A leucine in a loop of anaerobic dimethyl sulfoxide reductase chain B, from Desulfovibrio, marks the site on this target, where both helices of a 71-residue minibinder meet it. All structures and binding outcomes here come from computed models of the interface, not from measurement.

Target sequence: MSTSTCIAFDEHRCVNCKACEIHCRQWHGISVPLCRQLGGMPALAEGKVRLPLGFVTCVHCTHPACLRACAHEAMWLDEENIVHIDADRCTGCGACVTACPYRVPHLDAVTGKACKCDLCHDRRKAGLEPVCVAGCLARALHVSNDEDMHRKMSRQTIRWIKELAVSPQE

Starting binder: SSEADYTIRKLKETLENLHKLHKKNPKIAEYTLKNFIKMMSQYLEVLKKDKKAYRKFLRFKIESIKRVLSN

The predicted pose of the binder on its target:
């Protein structure tokens, strides 16, 4: 069974517009998006403009640390290797947030429960793309089942999380 | 000049999709346009030493805003 599903990001197509974040917020009815589109400081290198661009969300790990960290049996793994959170069992303890090397899960301010990207499970069951993919105006996102792409996205996500820790939100 | 032309070509396809989005969902389009403008302002800051490229890209920025918000 394949476990290499992720959202692949083409930074050369991305235009730093954050349509992916707002579509995610609207579809899921949440104030904090489950993905983040990031842009670094522009730089001039060898006479060319470089604007580093990133996209970070759950990479749907083969061996999910969030699932292992949950002491309340609130997390479960579906047939596509996507970890889901049962809000009824979740206590809001935050163990999954701490355990995830990508800091993907967060506690929802309204419910106090953990939430994370689920690759838009309900949309995909209806034959639709994840809402961030469908809403990307520059077509910089797609769902990938390629193992090499999964490793690339995992490395890029870690790199961007380290950048955020050094350069907080703004 | 070639840097401005390249960037404009990259952004044109996105601009058309943003214009279409504004008709369907103006709140999301306006939020997205705000970020698009911010990105273009970052390009202008880098281009400020190349007056020709700067002027061309600034004109594109103004036209893009008008394009998206017009029906």
């Amino acid at each position: 069974m394949s476990t290499s599903t992720c959202i692949a990001f083409d930074e050369h197509r991305c235009v730093n517009c954050k349509a992916c974040e707002i579509h995610c917020r609207q579809w899921h009815g949440i104030s904090v998006p489950l993905c983040r589109q990031l842009g670094g400081m522009p730089a001039l290198a060898e006479g060319k403009v470089r604007l580093p661009l990133g996209f970070v969300t759950c990479v749907h790990c083969t061996h999910p640390a969030c699932l292992r960290a949950c002491a309340h049996e609130a997390m479960w793994l579906d047939e596509e290797n996507i970890v889901h959170i049962d809000a009824d069992r979740c206590t809001g303890c935050g163990a999954c947030v701490t355990a995830c090397p990508y800091r993907v899960p967060h506690l929802d301010a309204v419910t106090g429960k953990a939430c994370k990207c689920d690759l838009c499970h309900d949309r995909r069951k209806a034959g639709l793309e994840p809402v961030c993919v469908a809403g990307c105006l520059a077509r910089a996102l797609h769902v990938s089942n390629d193992e090499d792409m999964h490793r690339k996205m995992s490395r890029q996500t870690i790199r961007w999380i380290k950048e955020l820790a050094v350069s907080p939100q703004e | 000049s070639s840097e401005a032309d390249y960037t404009i070509r990259k952004l044109k396809e996105t601009l058309e999709n943003l214009h279409k989005l504004h008709k369907k969902n103006p709140k999301i389009a306006e939020y997205t346009l705000k970020n698009f403008i911010k990105m273009m302002s970052q390009y202008l800051e880098v281009l400020k030493k190349d007056k020709k490229a700067y002027r061309k890209f600034l004109r594109f920025k103004i036209e893009s805003i008008k394009r998206v918000l017009s029906n």

That leucine is the target's Leu137. Each design mutates the reference, meaning the best binder so far, beginning with the starting sequence.

## Design 1: position 32

Q: What is the verdict on threonine 32 to isoleucine: tighter, looser or the same?

A: Tighter, by prediction. On the binder's second helix, Thr32 rests against the target's Cys17, Ala19 and Leu137. Isoleucine keeps these neighbors and reaches target Ile22, so a larger, nonpolar side chain probably suits this greasy patch. The gain comes although binder Asn25 loses its hydrogen bond to target Gln26. Ile32 enters the reference.

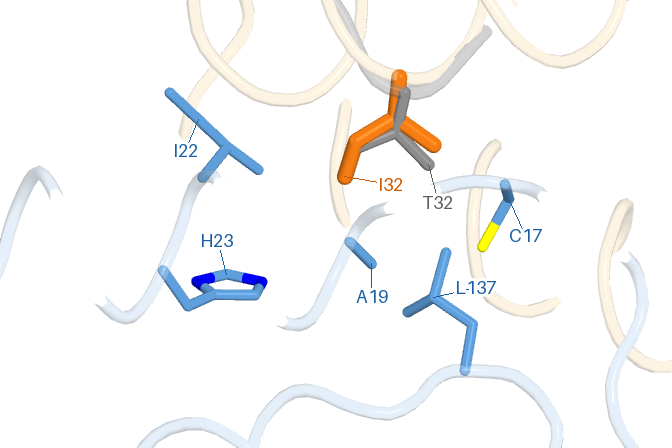
Threonine 32 to isoleucine, with the old side chain gray, the new one orange, and target residues including Ala19, Ile22 and Leu137 blue. Here and below, any dashes link polar atoms that lie close in one sampled model; the text goes by what most predictions agree on, which may be fewer bonds.

## Design 2: positions 43 and 46

Q: What happens to binding with tyrosine 43 to serine and valine 46 to isoleucine?

A: It is predicted to get far weaker. On the second helix, binder Tyr43 covers target Pro42, Val49 and Leu51, while binder Val46 meets target Pro42, Ala43 and Leu44. The mutant cannot be placed reliably on the target. Losing the broad aromatic ring is a plausible cause, but the mutations are not tested separately. Neither is kept.

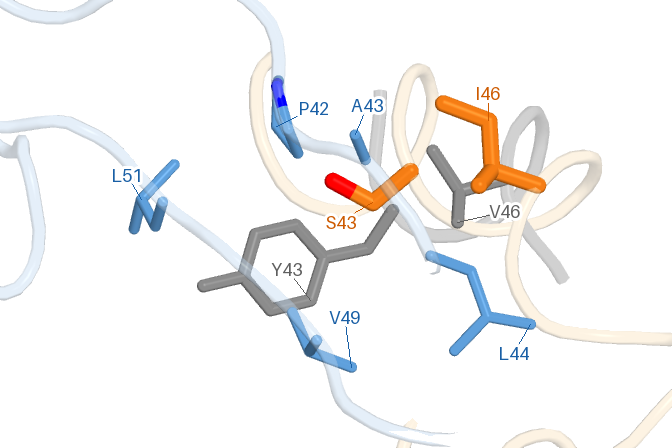
Tyrosine 43 to serine and valine 46 to isoleucine, with target Pro42, Leu44, Val49 and Leu51.

## Design 3: position 10

Q: Does lysine 10 to alanine improve complementarity with the target?

A: No, predicted binding worsens sharply. Lys10, on the binder's first helix, lies against target Val15, and with alanine the model finds no dependable bound arrangement. Lysine's long chain may supply useful packing, though that contact hardly explains so large an effect. Lysine stays.

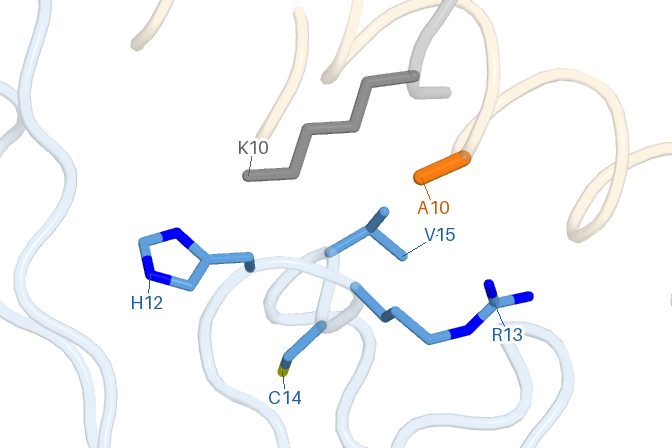
Lysine 10 to alanine, with target His12, Arg13, Cys14 and Val15.

## Design 4: position 13

Q: Does the binder bind better with glutamate 13 to glutamine?

A: No, it is expected to bind about the same. Glu13, on the binder's first helix, forms a salt bridge with target Arg139, whereas neutral glutamine makes no lasting contact. The charge pair apparently adds little, perhaps because water competes for both partners. The reference stands.

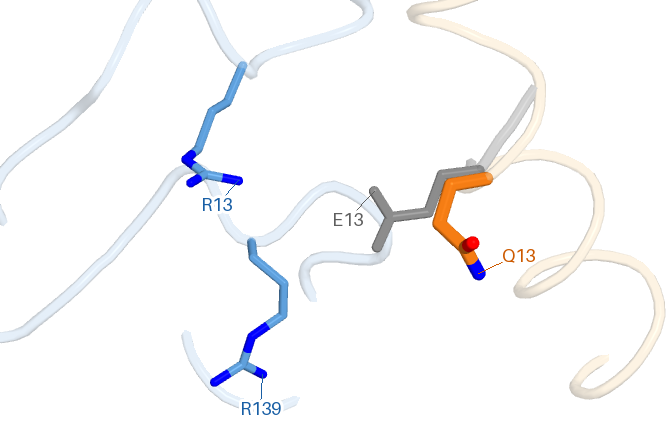
Glutamate 13 to glutamine, with target Arg13 and Arg139.

## Design 5: position 46

Q: True or false: relative to the reference, valine 46 to tryptophan would favor binding.

A: False; it is predicted to disfavor binding strongly. Tryptophan keeps valine's contact with target Pro42 but trades Ala43 and Leu44 for Val49. Elsewhere, binder Gln42 leaves target Pro42, and binder Ile32 leaves target Leu137. The bulky ring may shift the second helix out of its seat. Valine stays.

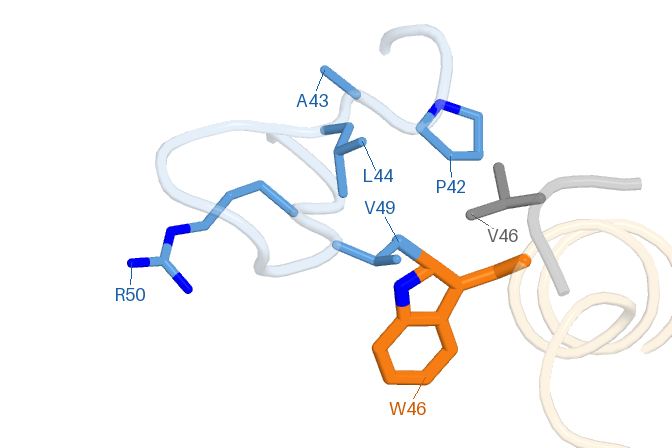
Valine 46 to tryptophan, with target Pro42, Ala43, Leu44 and Val49.

## Design 6: position 13

Q: If we mutate glutamate 13 to leucine, does the binder hold on any differently?

A: Not really; the modelled hold is much as before. Leucine leans on target Arg139 in place of the salt bridge. Together with the glutamine result, this suggests that the position needs no negative charge. The reference keeps glutamate.

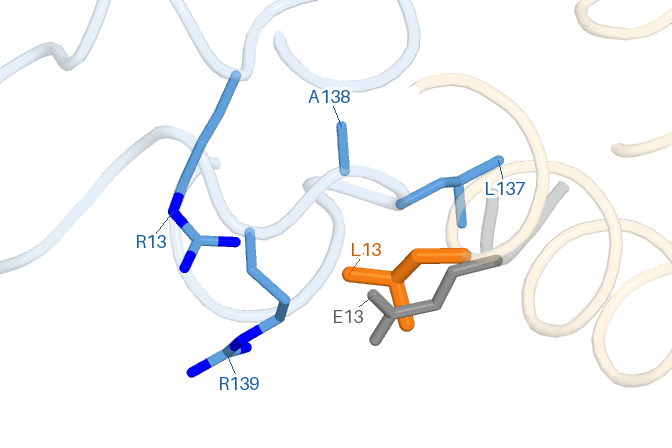
Glutamate 13 to leucine, with target Arg13, Leu137, Ala138 and Arg139.

## Design 7: position 39

Q: Is binding tighter, looser or the same with methionine 39 to asparagine?

A: About the same, as computed. Met39, on the binder's second helix, only grazes target Val15 and Asn16. Asparagine hydrogen-bonds to the backbone and side chain of that Asn16, while binder Phe36 loses target Val15 and binder Glu3 loses target Lys48. The new bonds may merely repay the lost packing and the cost of shedding water. Methionine remains.

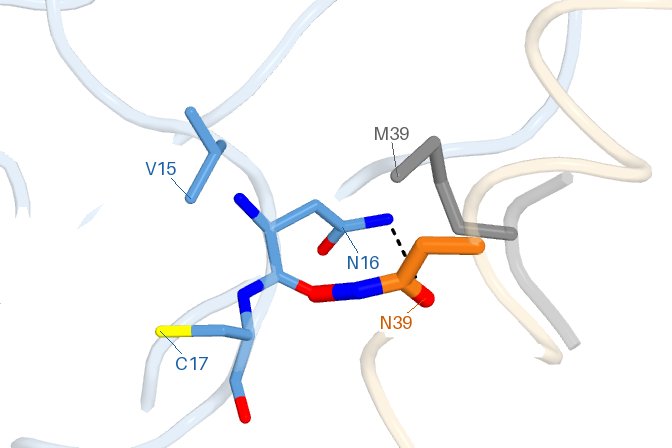
Methionine 39 to asparagine, with target Val15, Asn16 and Cys17.

## Design 8: position 18

Q: What happens to binding if we go with leucine 18 to alanine?

A: Predicted binding gets much weaker. From the first helix, binder Leu18 nestles against target Leu137, which alanine's methyl group scarcely reaches. The likely lesson is that covering this target leucine takes a hydrophobic side chain of some length. The mutation is dropped.

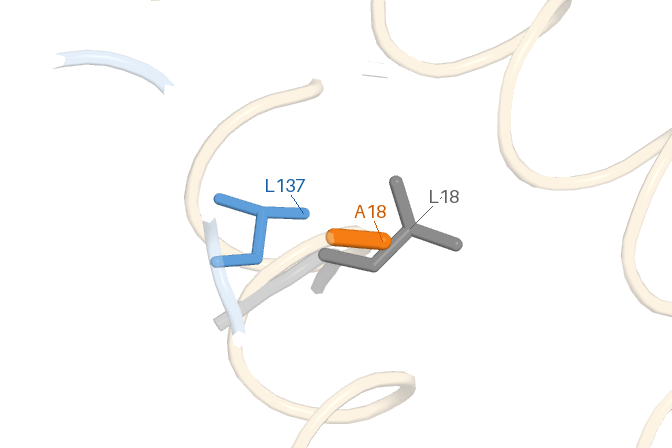
Leucine 18 to alanine, with target Leu137.

## Design 9: positions 30 and 31

Q: Do glutamate 30 to leucine and tyrosine 31 to methionine improve the fit at the interface?

A: Yes, modelled binding improves. Both sit on the binder's second helix, where position 30 has no persistent target contact with either side chain. Binder Tyr31 touches target Ile22, and methionine keeps that contact while extending to target Gln26, although binder Ile28 lets go of target Ile22. A flexible chain may follow this target helix better than a rigid ring, but this design alone cannot divide the credit. Both mutations join the reference.

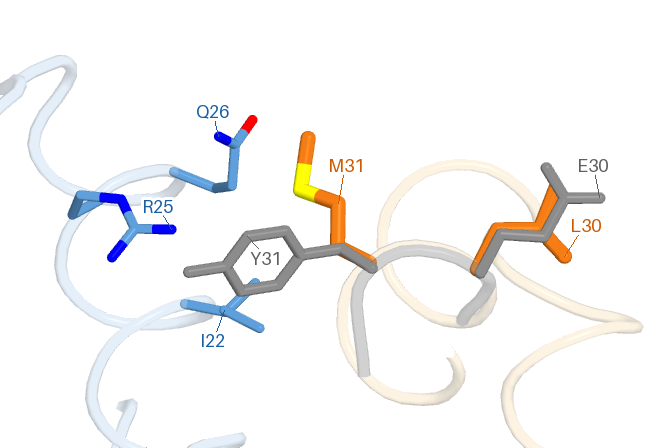
Glutamate 30 to leucine and tyrosine 31 to methionine, with target Ile22, Arg25 and Gln26.

## Design 10: positions 3 and 32

Q: Is the target bound better with glutamate 3 to tryptophan and isoleucine 32 to phenylalanine?

A: No, far worse in the prediction. Early in the first helix, tryptophan retains glutamate's packing and backbone hydrogen bond with target Val49 but loses target Lys48. Phenylalanine touches target Ala19, Ile22 and Leu137, just as isoleucine does, and binder Tyr43 loses target Val49. The ring at 32 may crowd its patch, but these modest contact changes do not show which mutation is responsible. Neither is carried forward.

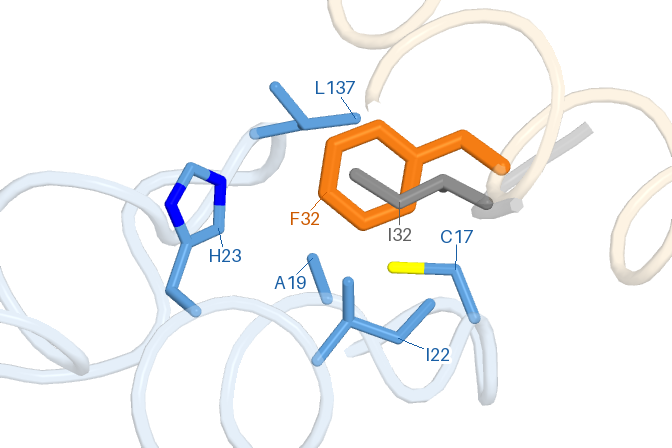
Isoleucine 32 to phenylalanine, with target Ala19, Ile22 and Leu137.

## Design 11: position 35

Q: True or false: asparagine 35 to tryptophan would favor binding compared with the reference.

A: False; computed binding is essentially unaffected. Asn35, on the binder's second helix, hydrogen-bonds to the backbone of target Cys17. Tryptophan lies against target Lys18 instead, and binder Lys10 loses a hydrogen bond to the backbone of target Cys14. New packing may roughly offset the lost bonds. Asparagine stays.

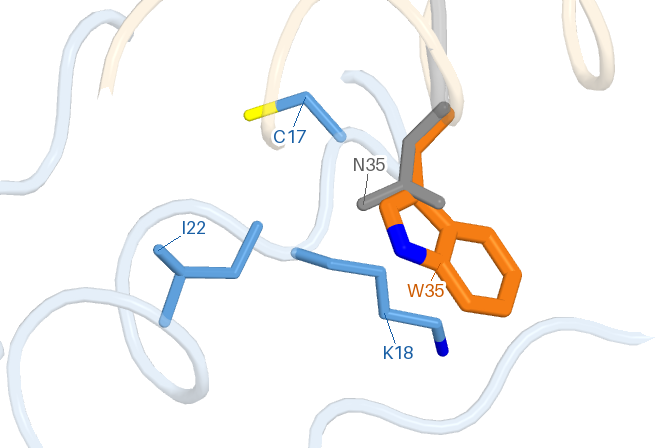
Asparagine 35 to tryptophan, with target Cys17, Lys18 and Ile22.

## Design 12: position 47

Q: With leucine 47 to tyrosine, does the binder's hold on the target change?

A: Yes, it is predicted to hold on far better. Leu47, on the binder's second helix, makes no regular contact with the target, whereas tyrosine reaches target Val49. The longer aromatic side chain plausibly extends the hydrophobic interface. Other contacts shift too: binder Glu13 regains its salt bridge with target Arg139, and binder Lys10 loses hydrogen bonds to the backbone of target His12 and Cys14. Tyr47 enters the reference.

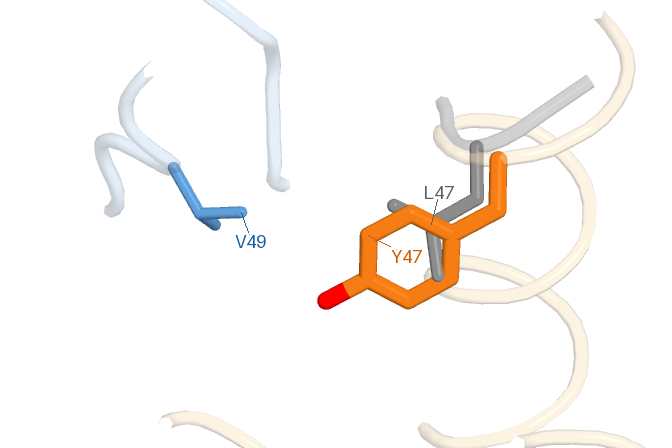
Leucine 47 to tyrosine, with target Val49.

## Design 13: positions 28 and 36

Q: What is the verdict on isoleucine 28 to phenylalanine with phenylalanine 36 to leucine?

A: Looser, according to the model. Both lie on the second helix. At 28, phenylalanine meets target His23 and Gln26 as isoleucine does; at 36, leucine keeps target Cys17 but gives up Val15. Binder Met31 also loses target Gln26, and binder Ile32 trades target Ile22 for Cys17. Either extra bulk at 28 or shorter reach at 36 could be the cause. The reference is unchanged.

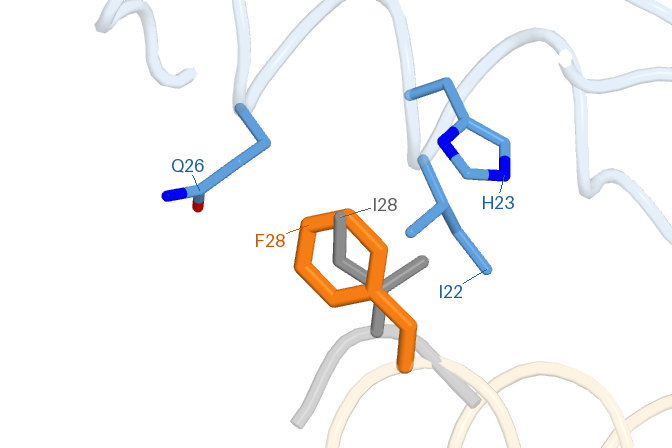
Isoleucine 28 to phenylalanine, with target Ile22, His23 and Gln26.

## Design 14: position 31

Q: How does binding respond to methionine 31 to tyrosine?

A: It is expected to weaken. The restored tyrosine still touches target Ile22 but lacks methionine's contact with target Gln26. Because binder Leu30 stays in place, this comparison isolates position 31: methionine helps in its own right, probably by spanning a turn of the target helix. It is retained.

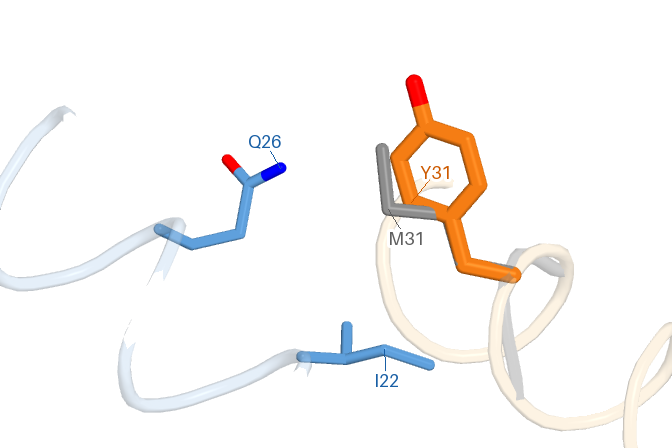
Methionine 31 to tyrosine, with target Ile22 and Gln26.

## Design 15: position 35

Q: Does asparagine 35 to valine make the interface more complementary?

A: No, predicted binding is about unchanged. Valine cannot make asparagine's hydrogen bond to the backbone of target Cys17, and instead sits against target Cys17 and Lys18. As with tryptophan, packing seems able to stand in for the bond. The mutation is not adopted.

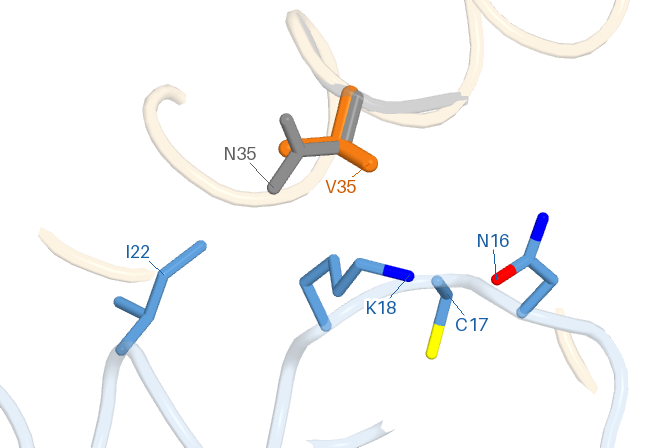
Asparagine 35 to valine, with target Asn16, Cys17, Lys18 and Ile22.

## What this target wants

Design 12 is the best overall, with predicted binding far better than the start. It carries glutamate 30 to leucine, tyrosine 31 to methionine, threonine 32 to isoleucine and leucine 47 to tyrosine.

Final binder: SSEADYTIRKLKETLENLHKLHKKNPKIALMILKNFIKMMSQYLEVYKKDKKAYRKFLRFKIESIKRVLSN

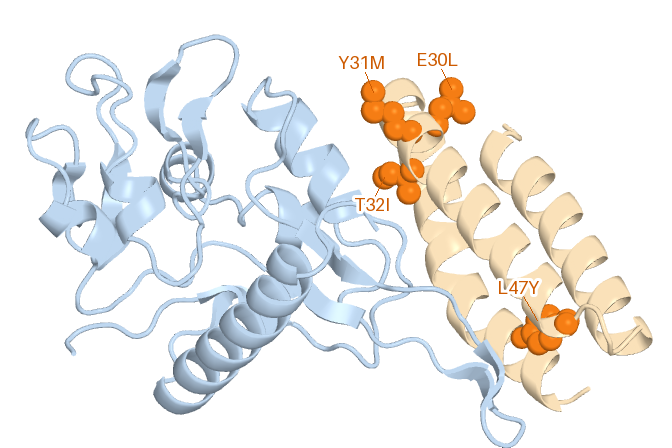
The final complex, with the target pale blue, the binder pale orange and side chains that differ from the start as orange spheres.

The predictions favor well-sized hydrophobic side chains. Around target Leu137 and the helix bearing Ala19, Ile22 and Gln26, they favor leucine at binder position 18, isoleucine at 32 and flexible methionine at 31. Near target Pro42 and Val49, they favor compact valine at binder position 46 and aromatic tyrosine at 47. Binder Tyr43, Phe36 and Ile28 look worth keeping, though each is changed only alongside another mutation, and the value of binder Leu30 is unresolved.

Binder positions 13, 35 and 39 accept both the polar and the nonpolar side chains tried, so a salt bridge or hydrogen bond there brings no clear predicted gain. The models argue against alanine at 10 or 18 and tryptophan at 46 and, less certainly because those mutations come in pairs, against serine at 43, leucine at 36 and phenylalanine at 28 or 32.